Interviewer: The binder covers an exposed strand, a neighbouring helix and nearby loops on R-phenyllactate dehydratase activator from Bacillota.

The target sequence is: MKTAGLDLGSVNTKLVILDDEEPLFKKAVPSRFDPVSVGRELLNRAQQEYGPLATVVTGYGRVSFPQNRVVTEITCQAKGCHYFFPEVPYILDLGGQDAKVIKKNAQGKVVSFVMNDKCAAGTGRFLDVIFKGLDLRPEDTDPAAEVEPVPINSMCTVFAESEVITLLAKGTPKRSVVAGLFKSTATRLARFIETQGQPDTLVFTGGGAHYRPLVRLLAEQLTAEVVVPPEPELTAAFGAALIAHGVRPS

The starting 68-residue minibinder is: PKAQTFIFKREDHVLVEVNAASGVRQYRIIPANQSREAMIEALRRKLEKSGLPEREQRQALQVFIDAI

Structure prediction before any mutation:
């Protein structure tokens, strides 16, 4: 049975197509100014190539797809993370515009969740903007490097950006600034997660999970083990495609 | 791409990070009062539960053995 999960994010629109549980197609494209049009084009092209697809739509723009089954991103993330790490009840989703902590039960059902957009200094969009401004890509960070972090003390995105600019103007090395950003972000995320409990193991998903030193620093702050699903920016779309097994093809 | 294993030694633990096609997995190994052999066996047991292919499990374990 072929299924589709369409994740209409504010930054990227993602499509995952499964045959049962085997990926046939995976793509992420910029949402630009019209994620609904981007998502509709992706889905229309997929239906032309793969035929009828049982489809679940999720993400920020899901409410603009009235002809499809709509499921919240929280539910889709829990389903996707459960598929890869069924025994881990705590999920951090570090997305483009917010951070979410999701707790799921042994069946993959959401028990509780909280969102925090006030930790924007650690969001995927903020990290991406800073990296672009530094002329760095996430892969330019050496996961084995133990660079001395410069302290980053700001509590919000605006002040963190100013602090980074000041440090660079004083000649602080980019590597030390990046290490400081990851340490500061990890500290904030750990405190956010700890409001929901003390995980022994945490699933770290969303586009922010591509910053591997951040994943390591978060694990250290939590005194926990952290796991990341493959292609963590796609886990909600993957979860939507799994949920779509109970949906009739359009 | 080929799985990569990174070892981070800390005062009270060793963090083992395995970056594979199936995702990233971390393991914390607490060395206090453990022999080298006990630490190796602790990681082996965690890797057996991971779902990683046996080849990737052996490669990760060997990197750990060489680091401690």
């Amino acid at each position: 049975m072929k299924t589709a999960g369409l994740d209409l994010g504010s930054v990227n629109t993602k499509l995952v197509i499964l045959d049962d549980e085997e990926p046939l197609f995976k793509k992420a494209v910029p949402s630009r100014f019209d994620p609904v049009s981007v998502g509709r084009e992706l889905l229309n092209r997929a239906q032309q190539e793969y035929g009828p697809l049982a489809t679940v739509v999720t993400g920020y723009g899901r409410v603009s797809f009235p002809q499809n089954r709509v499921v919240t991103e929280i539910t889709c993330q829990a389903k996707g993370c459960h598929y890869f790490f069924p025994e881990v009840p705590y999920i951090l989703d570090l997305g483009g515009q917010d951070a979410k902590v999701i707790k799921k039960n042994a069946q993959g059902k959401v028990v509780s969740f909280v969102m925090n957009d006030k930790c924007a200094a650690g969001t995927g969009r903020f990290l991406d903007v800073i990296f672009k401004g530094l002329d760095l890509r996430p892969e330019d960070t050496d996961p084995a490097a133990e660079v001395e972090p410069v302290p980053i003390n700001s509590m919000c995105t605006v002040f963190a950006e100013s602090e980074v600019i000041t440090l660079l103007a004083k000649g602080t090395p980019k590597r030390s600034v990046v290490a400081g950003l990851f340490k500061s972000t990890a500290t904030r995320l750990a405190r956010f997660i700890e409001t929901q409990g003390q995980p022994d193991t945490l699933v770290f998903t969303g586009g922010g999970a591509h910053y591997r030193p951040l994943v390591r620093l978060l694990a250290e702050q939590l005194t926990a083990e952290v796991v990341v699903p493959p292609e963590p920016e796609l886990t909600a779309a993957f979860g939507a495609a799994l949920i779509a097994h109970g949906v009739r093809p359009s | 791409p080929k799985a990569q294993t990174f070892i981070f030694k800390r005062e009270d633990h060793v963090l083992v990070e395995v970056n594979a096609a199936s995702g990233v997995r971390q393991y914390r190994i607490i060395p206090a009062n453990q022999s080298r052999e006990a630490m190796i066996e602790a990681l082996r047991r965690k890797l057996e539960k991971s779902g990683l292919p046996e080849r990737e499990q052996r490669q990760a374990l060997q990197v750990f053995i060489d680091a401690i």

How do they meet?

Designer: The binder's third strand pairs with the target's strand at V226 and V228, while its other strands reach the helix around R216 and the loop around A144. All structures here are modelled, so every effect on binding is a prediction, not a measurement. Each mutant is made from the best design so far, the template, and compared with it.

Interviewer: What does S22V do?

Designer: Binder S22 sits in a loop, grazing target V228 and P230. The ranking hardly moves, so the template stays. Valine makes the same faint contacts, and binder R25 loses its packing against target V227.

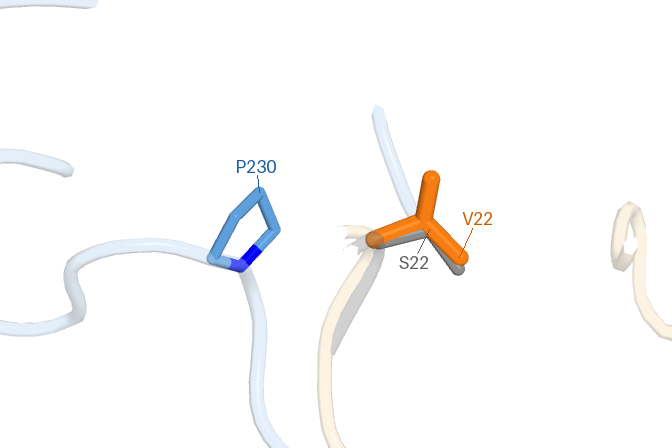
S22V beside target P230, with the old side chain gray, the new one orange and the target blue. Dashes in these pictures mark polar contacts in a single prediction; the text goes by what most predictions agree on, which may be fewer bonds.

Interviewer: And H13N, on the second strand?

Designer: Binder H13 hydrogen-bonds to target E220. Predicted affinity falls sharply with asparagine. The mutant has no reliable placement on the target; perhaps the shorter side chain cannot reach E220.

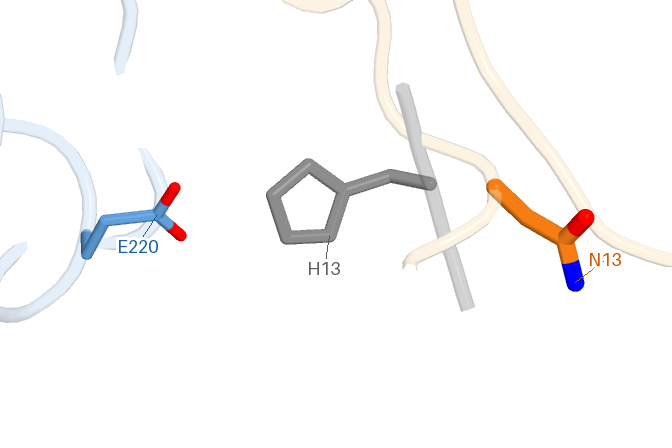
H13N laid onto the template's pose, with target E220.

Interviewer: What about G23A?

Designer: Binder G23, on the third strand, lightly brushes target V228, P229 and P230. This mutant ranks far worse, and its binding position is uncertain. Such slight contacts don't explain that, though this template may need a backbone shape that glycine adopts easily.

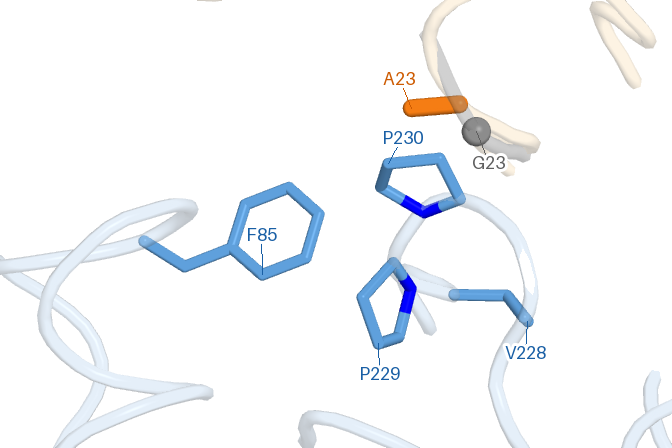
G23A with target F85, V228, P229 and P230.

Interviewer: How does G23E fare?

Designer: Replacing that same lightly touching glycine with glutamate is computed to be strongly unfavorable. Again no dependable complex emerges. Since neutral alanine also fares badly, charge alone is probably not the cause.

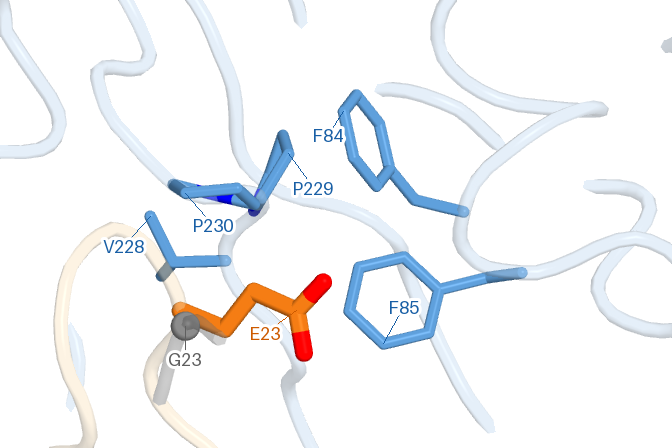
G23E laid onto the template's pose, near target F84, F85 and V228 to P230.

Interviewer: What happens with Q26K?

Designer: Binder Q26, on the third strand, rests against target V226, pairs with it backbone to backbone, and hydrogen-bonds to that backbone through its side chain. Lysine ranks far worse. No convincing pose remains, possibly because a positive charge sits poorly near target R216.

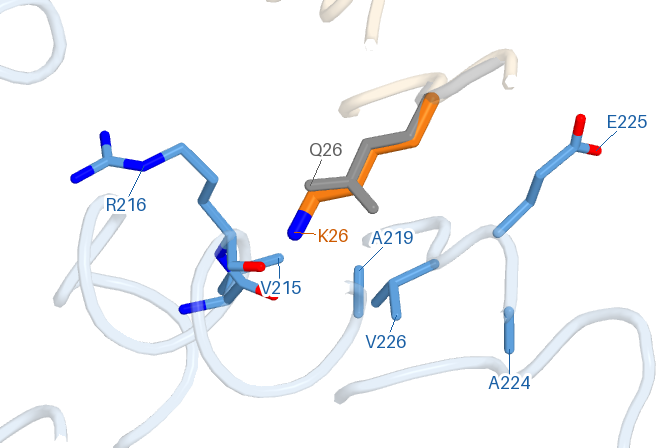
Q26K laid onto the template's pose, with target residues including R216 and V226.

Interviewer: And E17H?

Designer: Binder E17, on the second strand, only skims target R212 and R216. With histidine, predicted affinity falls steeply. The complex is too uncertain to read, but a negative charge may matter near these arginines even without close contact.

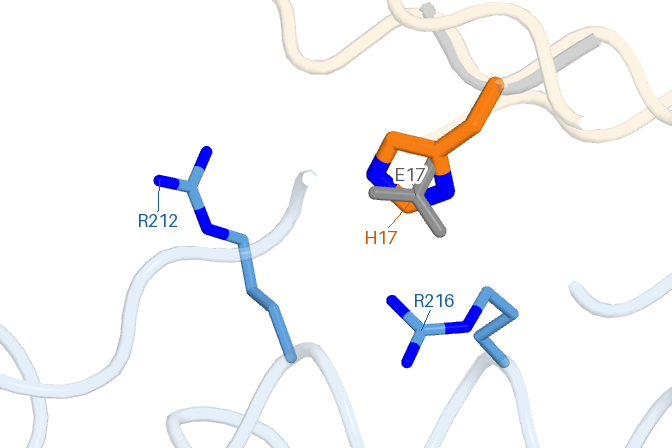
E17H laid onto the template's pose, with target R212 and R216.

Interviewer: What does P1M do at the binder's N-terminus?

Designer: P1 has no lasting contact with the target. The mutant ranks better and becomes the template. Methionine has no lasting contact either, so the interface offers no explanation.

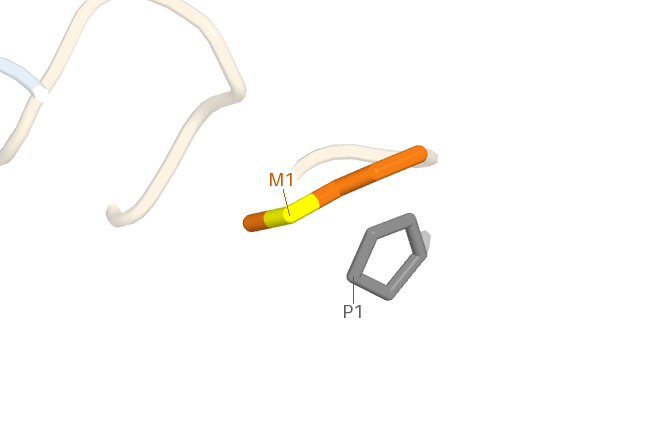
P1M, with no target residue near enough to be drawn.

Interviewer: With M1 in place, what about N19E?

Designer: In this template, binder N19 on the second strand just reaches target R212. Predicted affinity rises, and the mutation is carried forward. E19 lies against R212 and forms a salt bridge with it. Binder E17 also settles against target R212 and R216, gaining a salt bridge to the latter. The likely benefit is an acidic patch facing a basic one.

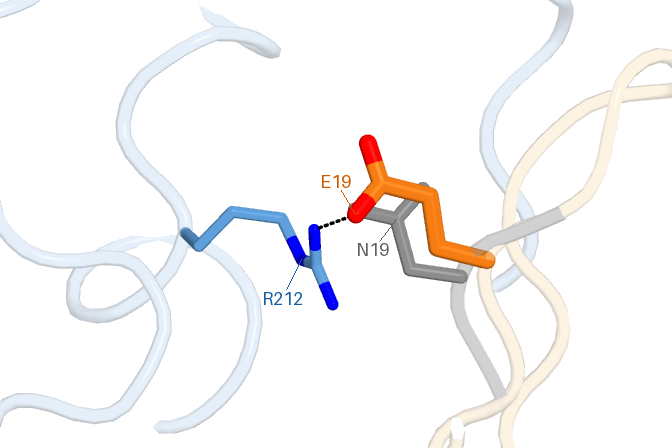
N19E with target R212.

Interviewer: How does Q26K fare on the P1M+N19E template?

Designer: Binder Q26 still hydrogen-bonds to target V226, and rests against it and E225. Once more, lysine is computed to be highly unfavorable. There is no trustworthy pose, so the added salt bridges apparently cannot compensate.

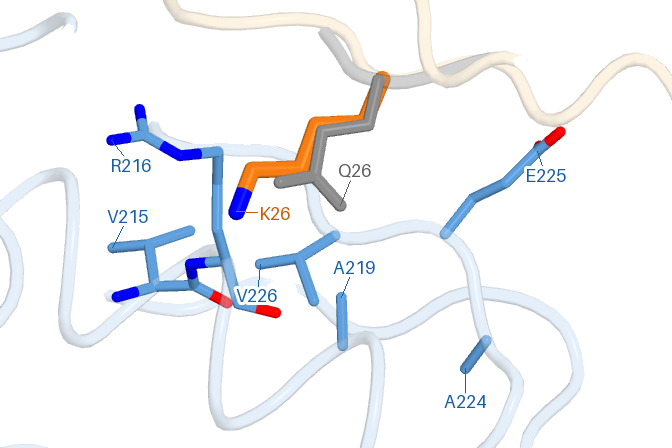
Q26K laid onto the P1M+N19E pose, with target residues including R216, E225 and V226.

Interviewer: And R28K, farther along that strand?

Designer: Binder R28 forms a salt bridge with target E220, lies along T223, A224 and E225, and makes a backbone hydrogen bond to E225. The mutant ranks worse. Lysine keeps only the E225 contacts, and binder H13 loses its hydrogen bond to E220. In this pose, arginine's reach and broad charged tip seem to matter beyond charge alone.

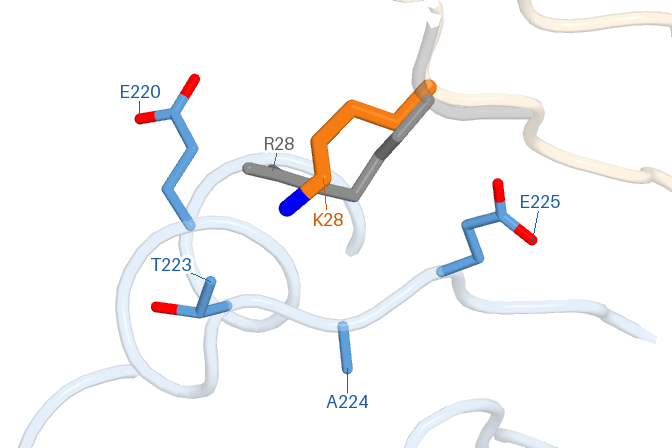
R28K with target E220, T223, A224 and E225.

Interviewer: What comes of E17K?

Designer: Binder E17 now has close contact and salt bridges with target R212 and R216. Reversing its charge brings a large fall in predicted affinity. The mutant cannot be placed reliably, plausibly because the arginines repel lysine.

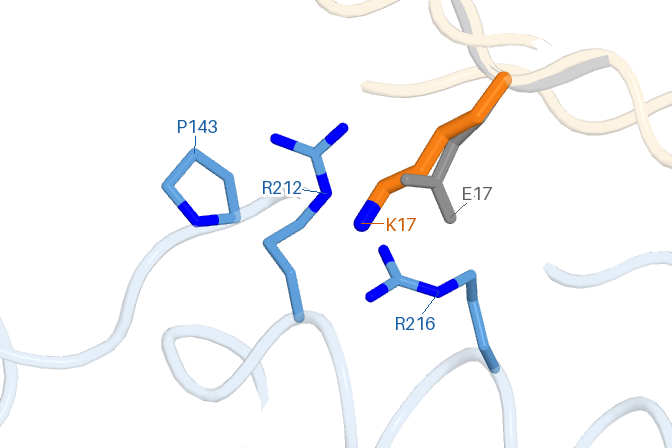
E17K laid onto the template's pose, with target P143, R212 and R216.

Interviewer: And Y27F?

Designer: Binder Y27, on the third strand, has only glancing contact with target E225. The mutant ranks about level, and tyrosine stays. Phenylalanine touches E225 just as lightly, while binder E17 loses its packing against the target arginines. The hydroxyl appears to contribute little here.

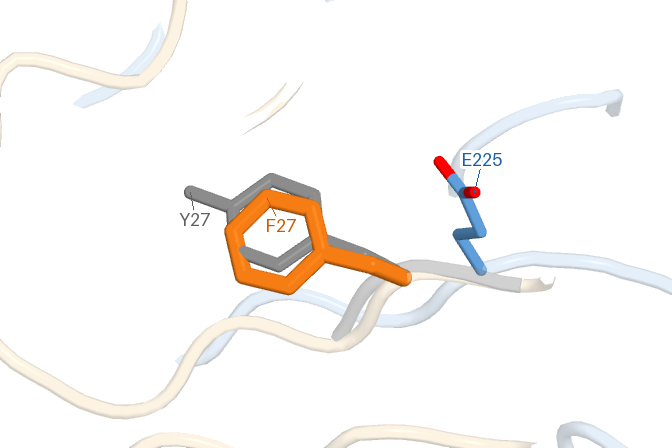
Y27F with target E225.

Interviewer: Back in the loop, what does S22W do?

Designer: Binder S22 now brushes target F84, F85, V228 and P230. Tryptophan is computed to be unfavorable. It presses against target Y83 and F84, but binder F6 comes off target P143 and binder R28 loses its salt bridge to E220. Accommodating the bulky ring may cost more elsewhere than it gains locally.

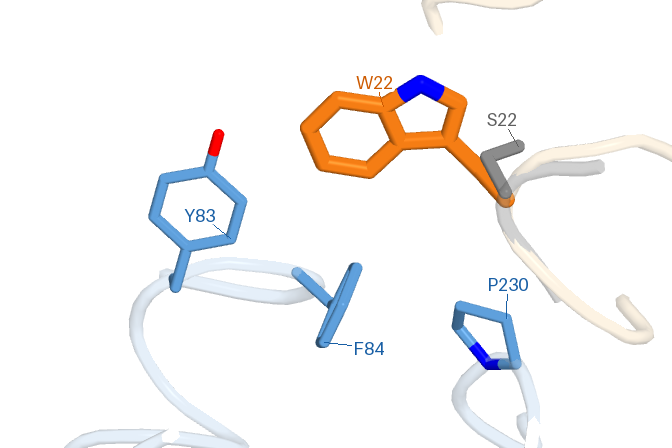
S22W with target Y83, F84 and P230.

Interviewer: What about Q26L?

Designer: Binder Q26 lies against target E225 and V226, with backbone and side-chain hydrogen bonds to V226. Predicted affinity rises, making P1M+N19E+Q26L the template. The binder shifts, and L26 gives up those contacts to rest on target V227. Strand pairing now joins binder R25 to target V228 and binder Y27 to target V226. Binder H13 and L15 gain packing against target E220, and binder V24 against F85, while E17 and V24 lose theirs against R212.

Leucine probably favors a new strand alignment in which it meets a nonpolar partner. Lysine's results therefore did not mean that glutamine was irreplaceable.

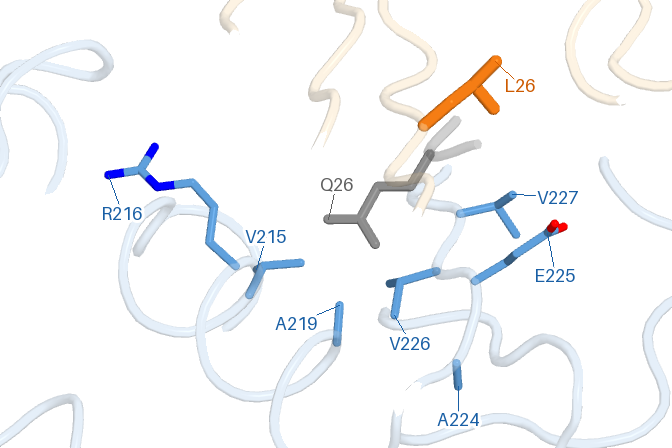
Q26L with target residues including R216, E225, V226 and V227.

Interviewer: In that new pose, how does R28M fare?

Designer: Binder R28 now leans on target E225 and forms its salt bridge there. Predicted affinity is essentially unchanged, so arginine stays. Methionine scarcely reaches E225, and binder E17 loses packing against target R216. However, K46 on the binder's helix now packs against E225, which may compensate.

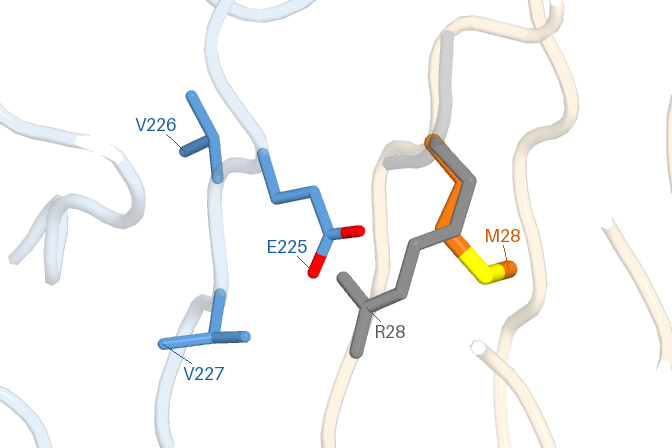
R28M with target E225, V226 and V227.

Interviewer: And R25M?

Designer: Besides its backbone pairing, binder R25 lies against target V228 and the like-charged R212, and hydrogen-bonds to the backbone of A209. The mutation is computed to be roughly neutral and is not kept. Methionine preserves the pairing and packing, so losing the A209 bond may be offset by reduced repulsion. Binder F6 and E17 also lose packing against target P143 and R216, respectively.

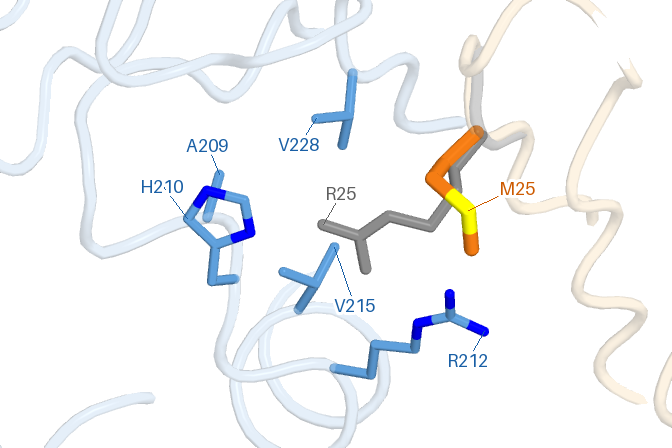
R25M with target A209, H210, R212, V215 and V228.

Interviewer: What does E17F do?

Designer: Binder E17 forms salt bridges with target R212 and R216 and rests against the latter. Phenylalanine ranks worse. Its ring contacts target P143 and R212, and binder I29 gains contacts with target A224 and E225. But the salt bridges are gone, binder R10 comes close to the like-charged target R216, and binder H13 loses packing against E220. The new packing seems a poor substitute for complementary charge.

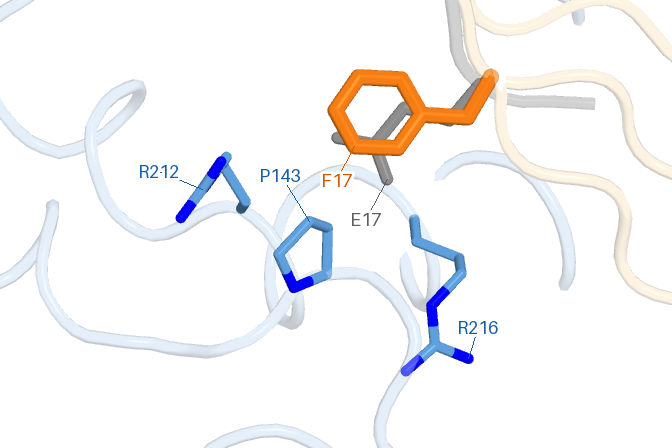
E17F with target P143, R212 and R216.

Interviewer: And G23R?

Designer: Binder G23 still only grazes target V228, P229 and P230. The mutant ranks about the same, and glycine stays. Arginine lies against P230; binder F8 gains contact with target P143, while binder F6 leaves A144. Glycine is thus not always required. The shifted pose may make room for a side chain, but alanine and glutamate were on a different template, so residue and context cannot be separated.

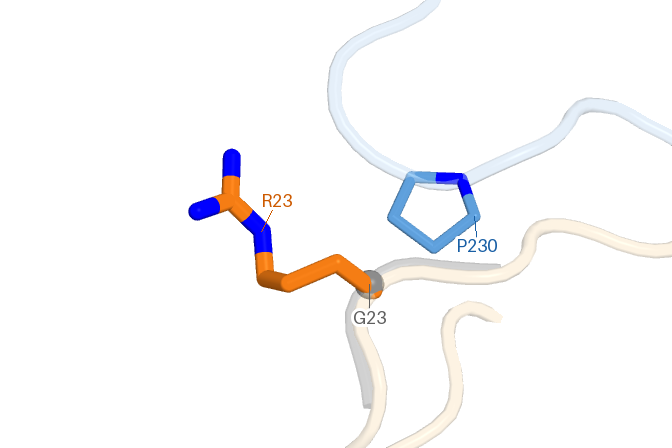
G23R with target P230.

Interviewer: Which design comes out best overall?

Designer: P1M+N19E+Q26L, which ranks far better than the start and has a confidently predicted interface.

Its sequence is: MKAQTFIFKREDHVLVEVEAASGVRLYRIIPANQSREAMIEALRRKLEKSGLPEREQRQALQVFIDAI

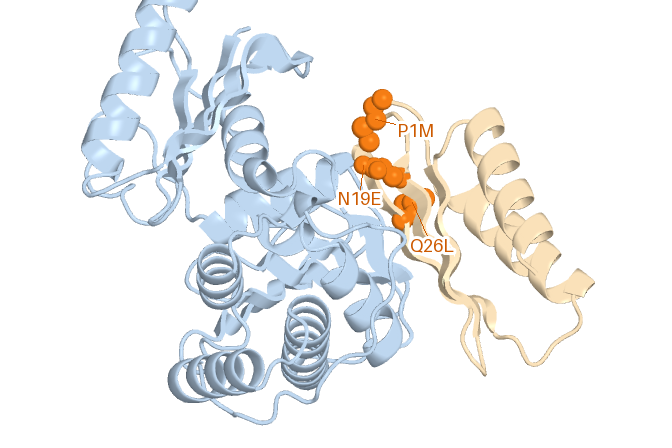
The whole final complex, target pale blue and binder pale orange, with the P1M+N19E+Q26L side chains as orange spheres.

Interviewer: So what does this target want from a binder?

Designer: The predictions favor a strand paired with target V226 and V228 through binder positions 27 and 25, with nonpolar leucine at 26 against target V227. They also favor acidic side chains at binder 17 and 19, facing target R212 and R216. Around those, binder H13 hydrogen-bonds to target E220, R10 bridges to target E146 and E220, and R28 and K46 meet target E225. Nonpolar packing comes from binder F6 and F8 around target A144, L15 and Y27 on the target helix, and V24 against target F85 and P230.

They disfavor lysine at binder 26, asparagine at 13, tryptophan at 22 and loss of the acid at 17. Binder positions 23 and 28 are sensitive to the mutations made in the earlier pose but tolerate different ones in the shifted pose, so their predicted preferences are worth rechecking whenever the binder moves.